The target is holo-[acyl-carrier-protein] synthase: MIRGLGIDIIEVARINKVLEGENGRSFLERVFTSTESDYCRRHRSSAKHFAGRWAAKEAIAKALGTGLREEINWTDIEILNDDQGKPYVILSGRLNQKFENPNIMISISHCDTHASAVAIWTT

The starting binder is this nanobody, numbered sequentially along its chain: EVQLVESGGGLVQPGGSLTLSCAASGFTVGDYNMAWYRQAPGKKRELVAGISLIGTTKYMDSVKGRFTISRDNAKNSVYLQMNSLRAEDTAVYYCARIGPNSMSYEDDADSWGQGTLVTVSS

Here is the predicted structure of the unmutated complex.
């Protein structure tokens, strides 16, 4: 049973601009875990991978139906990769308790200019 | 010492335009989600527009296409361009900073300005 669906798309250039700016380090520390940052930096075009994770976090928040009203922090949602390189989601204890251990499936895609993600909340 | 100072409010006729400014001190606006709220007499304060850390924007449905939020990091300021103003846009407008780790706007504002009055009247 599908309980929620979210999608987001973001211009890679927006992420790249922040990463190159004076606040790039602060941005990374606030939005991504060290594990997420380490994974993204292994790639030659790291900005695409950061953009993909940003889009995934936005999509997950939409799928959970939180909208603008629920307090969710960026690091309450962690996007990791399995041994095959497939992305999967870890939610914080707070979010797992709030949504009763939701099952979240995601997919992430990028091109040179955009990254997008879809999130599905299932039972 | 976080301060947000709004300016640019005033009296305008329906169909007119105003630009609101929010000068920030004590923090860097580029590090936070920033928002404009408004409150009409006898009504709850409501989100009008938001701008994220990376410059993406959100708008309430009734202002979409008429209002534009923007940010100038060099001036440490946030702006709200309001076009095609209507009587129902009459309110005190507040600039707000959203808490540093939050993805959301409405329940996570941690600093507010004192507001600037916009009156749309024929």
């Amino acid at each position: 049973m599908i309980r929620g669906l979210g999608i987001d798309i973001i211009e890679v250039a927006r992420i790249n601009k922040v990463l190159e700016g004076e606040n790039g380090r602060s941005f990374l520390e606030r939005v991504f875990t060290s594990t997420e940052s380490d994974y993204c930096r292994r790639h030659r075009s790291s900005a695409k991978h950061f953009a993909g994770r940003w889009a995934a976090k936005e999509a997950i928040a939409k799928a959970l139906g939180t909208g603008l009203r629920e307090e969710i922090n960026w690091t309450d949602i962690e996007i990791l990769n399995d041994d095959q390189g497939k992305p999967y989601v870890i939610l914080s204890g707070r979010l797992n308790q709030k949504f009763e251990n939701p099952n979240i499936m995601i997919s992430i895609s990028h091109c040179d200019t955009h990254a997008s993600a879809v999130a599905i909340w299932t039972t | 010492e976080v301060q947000l100072v709004e300016s640019g409010g005033g009296l305008v006729q329906p169909g007119g335009s105003l630009t609101l400014s929010c000068a920030a001190s004590g923090f860097t606006v580029g590090d936070y989600n920033m928002a404009w709220y408004r409150q009409a007499p006898g009504k709850k304060r409501e989100l009008v527009a938001g701008i994220s850390l990376i410059g993406t924007t959100k708008y309430m449905d009734s202002v979409k296409g008429r209002f534009t939020i923007s940010r100038d990091n060099a001036k440490n300021s946030v702006y709200l361009q309001m076009n095609s103003l209507r009587a129902e846009d009459t309110a005190v407008y507040y600039c707000a900073r959203i808490g540093p780790n939050s993805m959301s706007y409405e329940d996570d504002a941690d600093s507010w300005g004192q507001g600037t009055l916009v009156t749309v009247s024929s």

All structures and binding changes here are computed predictions, not measurements.

The first step is p.Tyr105Phe, in the binder's CDR3 loop, where the tyrosine only grazes target Leu68. The swap likely leaves complex formation unaffected. Phenylalanine finds no lasting contact, so the hydroxyl seems dispensable. The starting design remains the reference, the best design so far, on which each step is built.

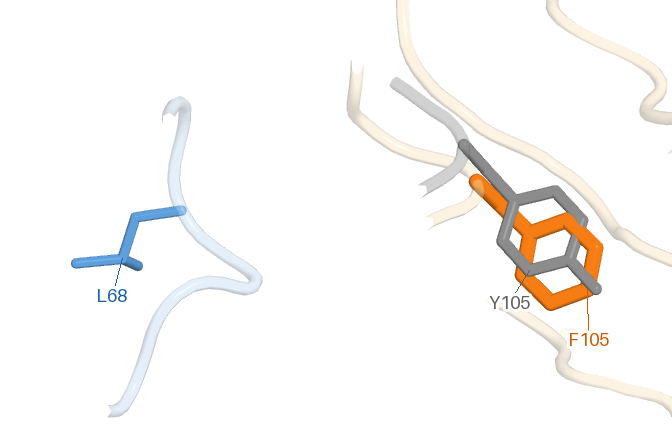
Binder swap p.Tyr105Phe, with the old side chain in gray, the new one in orange and target Leu68 in blue. In every panel, a dashed line is a polar contact in that particular model; the discussion ignores those that don't recur across predictions.

Next, p.Met103Leu changes a CDR3 methionine that nestles against target Lys57, Glu58, Ile72, Asn73 and Trp74 and shares a backbone hydrogen bond with Ile72. Set against the reference, the variant is predicted to be a far weaker binder. It cannot be placed reliably on the target; perhaps branched leucine fits poorly where slender methionine lay.

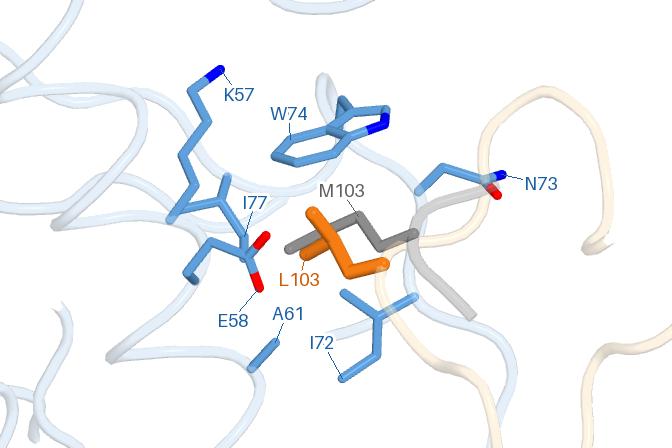
The p.Met103Leu swap among target Lys57, Glu58, Ile72 and Trp74.

Nearby, p.Asn101Tyr replaces an asparagine that rests on target Asn73 and pairs backbones with Trp74. In this mutant, modelled binding is diminished. Its contacts are uncertain, but a bulky ring may disturb that close backbone pairing.

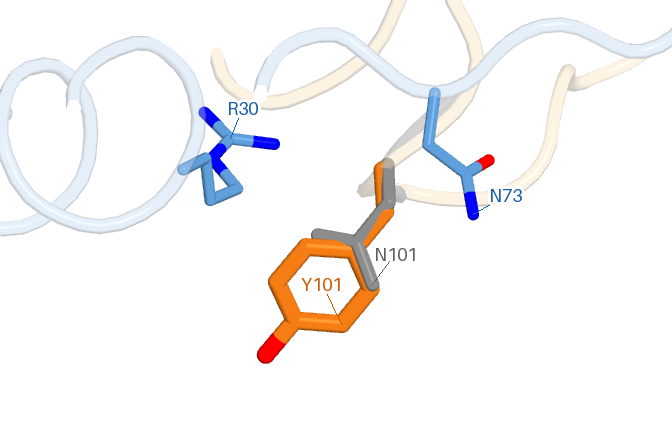
The p.Asn101Tyr swap beside target Arg30 and Asn73.

In CDR2, p.Ile54Thr alters an isoleucine lying on a hydrophobic patch of target Ile10, Ile15, Val18, Phe27 and Trp54. The swap likely disfavors complex formation strongly. No dependable bound arrangement emerges, plausibly because these oily surroundings offer threonine's hydroxyl little in return for shedding water.

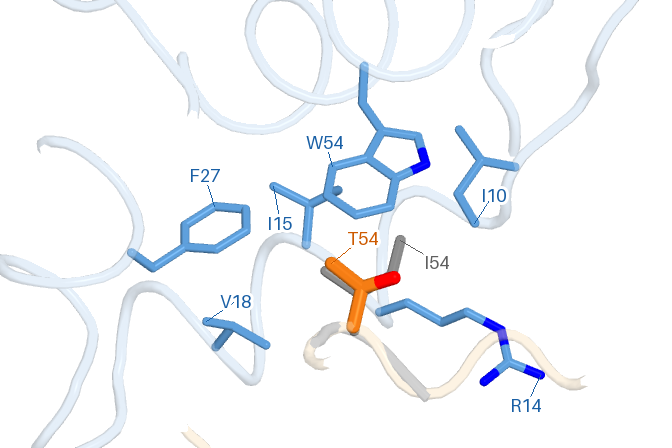
The p.Ile54Thr swap, overlaid on the reference pose, with target Ile15, Val18, Phe27 and Trp54.

At the same position, p.Ile54Val trims one carbon from the side chain on that patch. The variant is predicted to bind about as well as the reference and is not kept. Valine touches the same residues, while binder Thr56 now meets target Ile10. A slightly smaller group seems acceptable if it stays nonpolar.

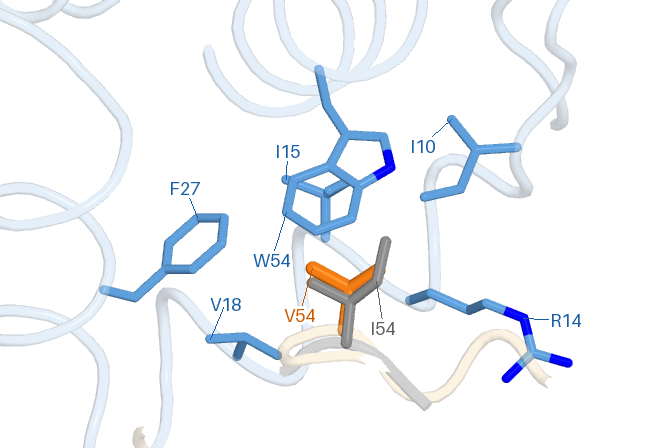
The p.Ile54Val swap with target Ile10, Ile15, Val18, Phe27 and Trp54.

The pair p.Ile54Gln + p.Met103Ile changes both the isoleucine on the hydrophobic patch and the methionine beside target Lys57 and Trp74. Predicted binding is sharply diminished, and the binder's placement is uncertain. Polarity at 54 and branching at 103 could each be costly, though this step cannot separate them.

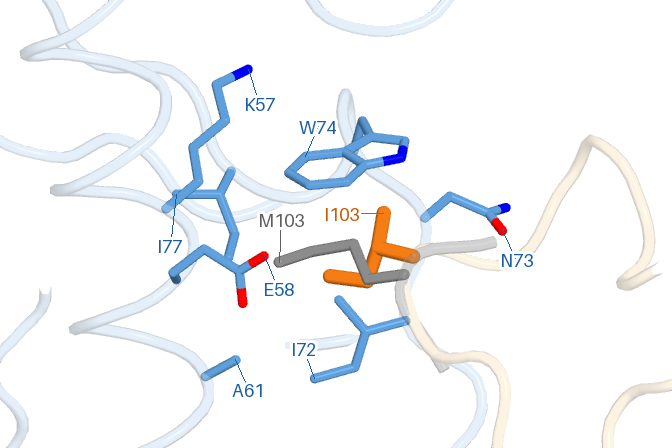
The p.Met103Ile swap, overlaid on the reference pose, with target Lys57, Glu58, Ile72 and Trp74.

With p.Leu53Tyr + p.Ser102Met, the binder exchanges a CDR2 leucine that leans on target Phe27 and Trp54, and a CDR3 serine that brushes Ile72, Asn73 and Trp74. Together they likely disfavor complex formation heavily. There are no trustworthy new contacts to read, but both replacements are larger, and either might crowd the interface.

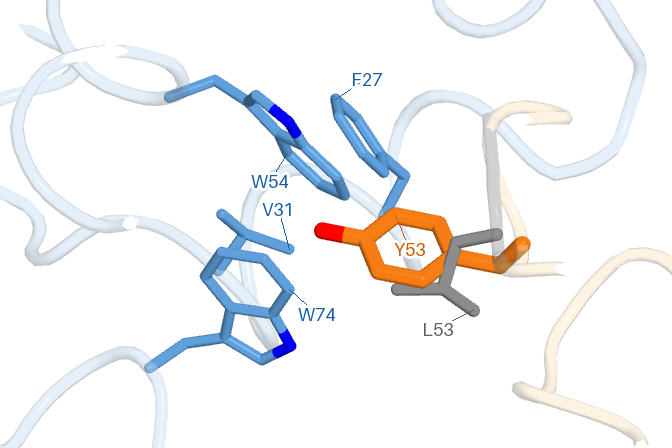
The p.Leu53Tyr swap, overlaid on the reference pose, with target Phe27, Val31, Trp54 and Trp74.

The swap p.Met103Gln revisits the methionine held between the target's Lys57 helix and Ile72 loop. This variant is computed to be a much weaker binder than the reference, with no clear docking position. Glutamine has similar reach but a polar tip, suggesting that length alone does not satisfy this site.

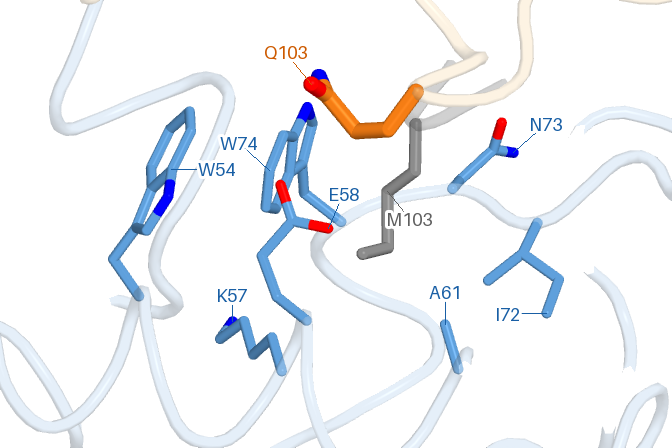
The p.Met103Gln swap, overlaid on the reference pose, with target Lys57, Glu58, Ala61 and Ile72.

In p.Asn101Pro + p.Asp108Glu, one swap replaces the asparagine bonded to target Trp74's backbone, and the other lengthens a CDR3 aspartate pressed against target Glu71. Modelled binding is greatly diminished, leaving the contacts unresolved. Proline restricts the backbone and lacks an amide hydrogen, while glutamate keeps a negative charge near Glu71; either could contribute.

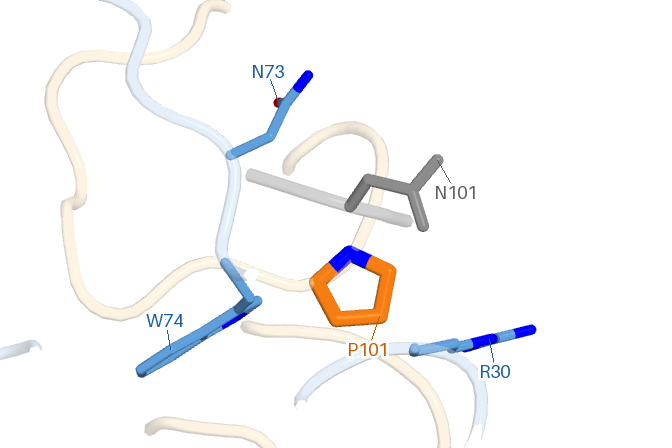
The p.Asn101Pro swap, overlaid on the reference pose, with target Arg30, Asn73 and Trp74.

On its own, p.Asp108Gly removes the acidic side chain next to target Glu71. The swap likely favors complex formation, and this variant becomes the reference. Glycine hardly reaches Glu71, but binder Ser102 now settles against it, and binder Asp107 gains a hydrogen bond to target Glu70's backbone. Relief of repulsion between like charges is a reasonable explanation.

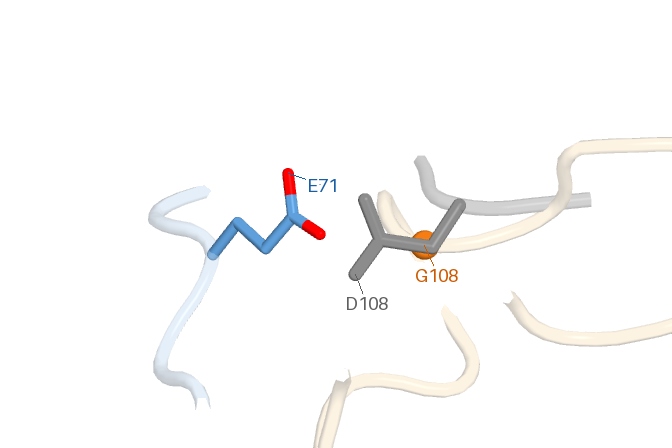
The p.Asp108Gly swap beside target Glu71.

Then p.Ser102Arg replaces that serine, which touches Glu71 and hydrogen-bonds through its backbone to target Trp74. Against the new reference, the variant is predicted to be an equivalent binder, and it is set aside. Arginine retains both contacts and adds a salt bridge to Glu71, but binder Asp107 loses its bond to target Glu70. The gain and loss may cancel.

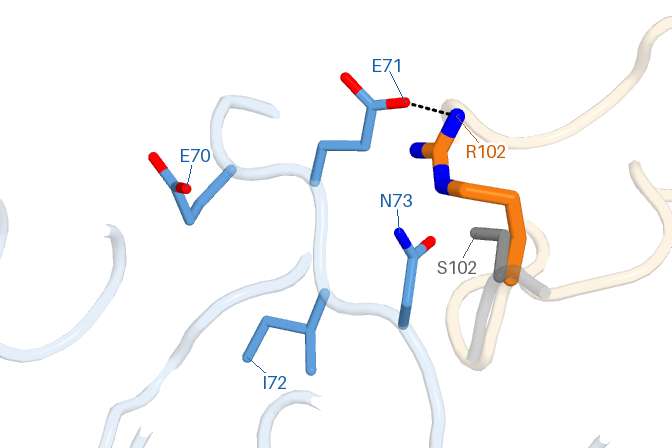
The p.Ser102Arg swap with target Glu70, Glu71, Ile72 and Asn73.

Back in CDR2, p.Ile54Tyr changes the isoleucine that, in this reference, touches target Arg14 as well as the hydrophobic patch. The mutant's expected binding is severely diminished. No convincing complex forms in the model, possibly because tyrosine is too large, and its tip too polar, for this space.

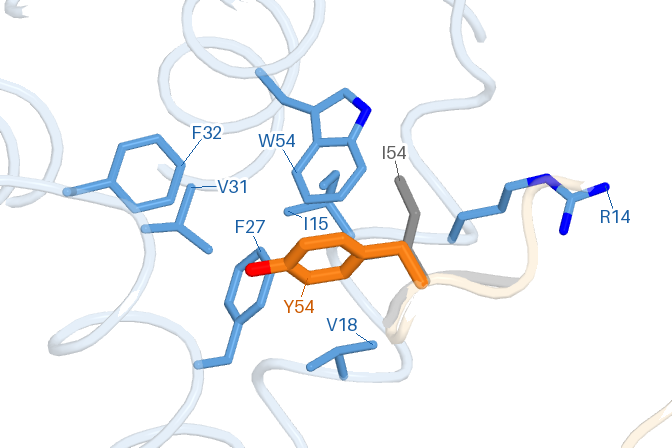
The p.Ile54Tyr swap, overlaid on the reference pose, with target Arg14, Val18, Phe27 and Trp54.

The CDR3 step p.Gly99Lys + p.Asp107His alters a glycine with no consistent target contact and an aspartate that lies against target Arg69 and hydrogen-bonds to the backbones of Arg69 and Glu70. The combination likely favors complex formation, and both swaps join the reference. Lys99 forms a salt bridge with target Glu71. His107 stays against Arg69 without those hydrogen bonds, and binder Leu53 loses contact with target Trp54. A less negative loop may suit this acidic stretch, but neither swap can be credited alone.

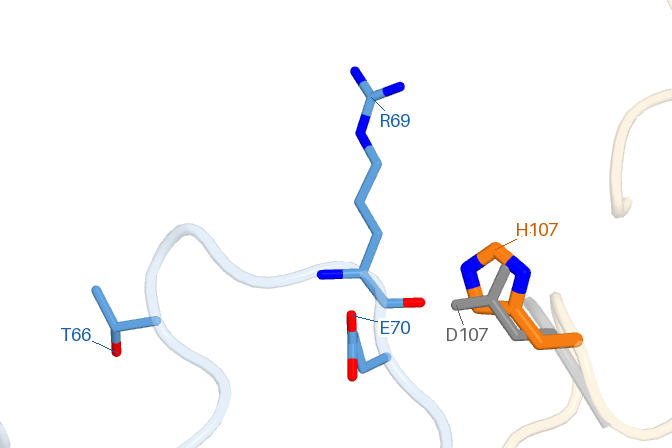
The p.Asp107His swap with target Thr66, Arg69 and Glu70.

With p.Gly55Trp + p.Lys99Asn, the changes fall on a CDR2 glycine whose backbone bonds to target Arg14 and on the lysine paired with Glu71. The variant is predicted to be a weaker binder than the reference and is dropped. Trp55 keeps the backbone bond and reaches target Lys17, but Asn99 only skims Glu71, and binder Asn101 slips off target Asn73. The lost salt bridge is a plausible cause, although tryptophan's bulk may also matter.

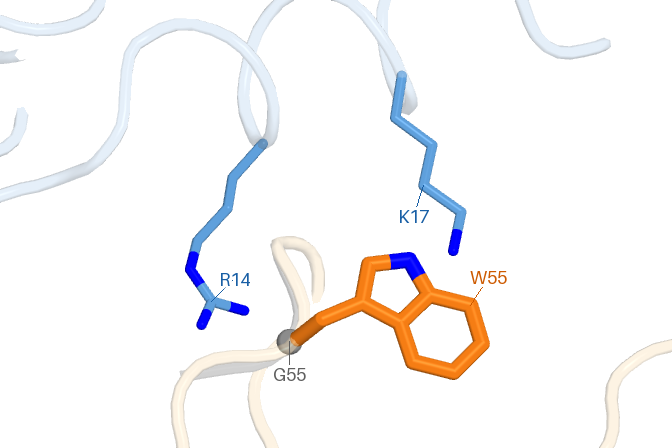
The p.Gly55Trp swap beside target Arg14 and Lys17.

In CDR1, p.Asn33Gln extends an asparagine in faint contact with target Trp74. Predicted binding is enhanced, and the swap is kept. Glutamine only brushes target Trp54 and Trp74, while binder Asp31 gains a hydrogen bond to target Ser26. The direct contacts explain little; a small shift of the loop may be responsible.

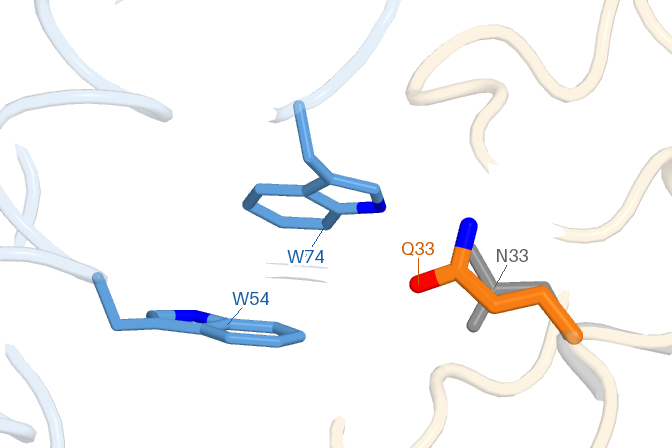
The p.Asn33Gln swap with target Trp54 and Trp74.

The best design overall carries p.Asn33Gln + p.Gly99Lys + p.Asp107His + p.Asp108Gly. Its interface is modelled with confidence, and it is predicted to bind far better than the start.

Its sequence is: EVQLVESGGGLVQPGGSLTLSCAASGFTVGDYQMAWYRQAPGKKRELVAGISLIGTTKYMDSVKGRFTISRDNAKNSVYLQMNSLRAEDTAVYYCARIKPNSMSYEHGADSWGQGTLVTVSS

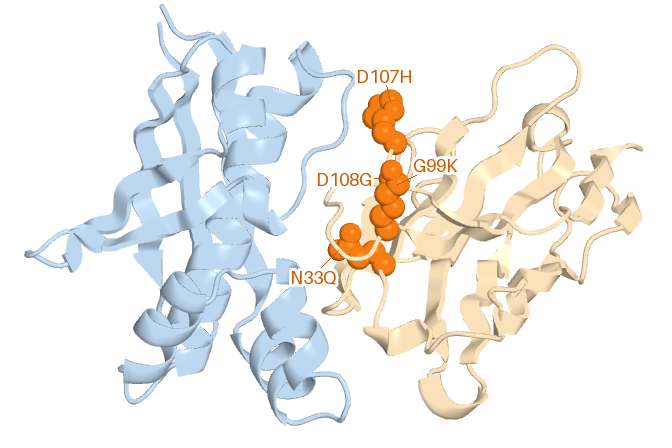
The final complex, with the target in pale blue, the binder in pale orange and side chains that differ from the start as orange spheres.

For this target, the predictions favor two nonpolar anchors. One is a compact aliphatic residue at binder position 54, isoleucine or valine, working alongside Leu53 on the patch around target Phe27 and Trp54. The other is flexible, unbranched methionine at 103, with the backbone of binder residues 101 to 103 bonded to target Ile72 and Trp74. Around these anchors, they favor a less acidic CDR3: glycine at 108, and lysine at 99 facing target Glu71 together with histidine at 107. In CDR1 they prefer glutamine at 33, with Asp31 bonding to target Asn23 and Ser26.

The same predictions argue against threonine or tyrosine at binder position 54, branched or polar replacements at 103, a bulky ring at 101, and a negative charge at 108 beside target Glu71.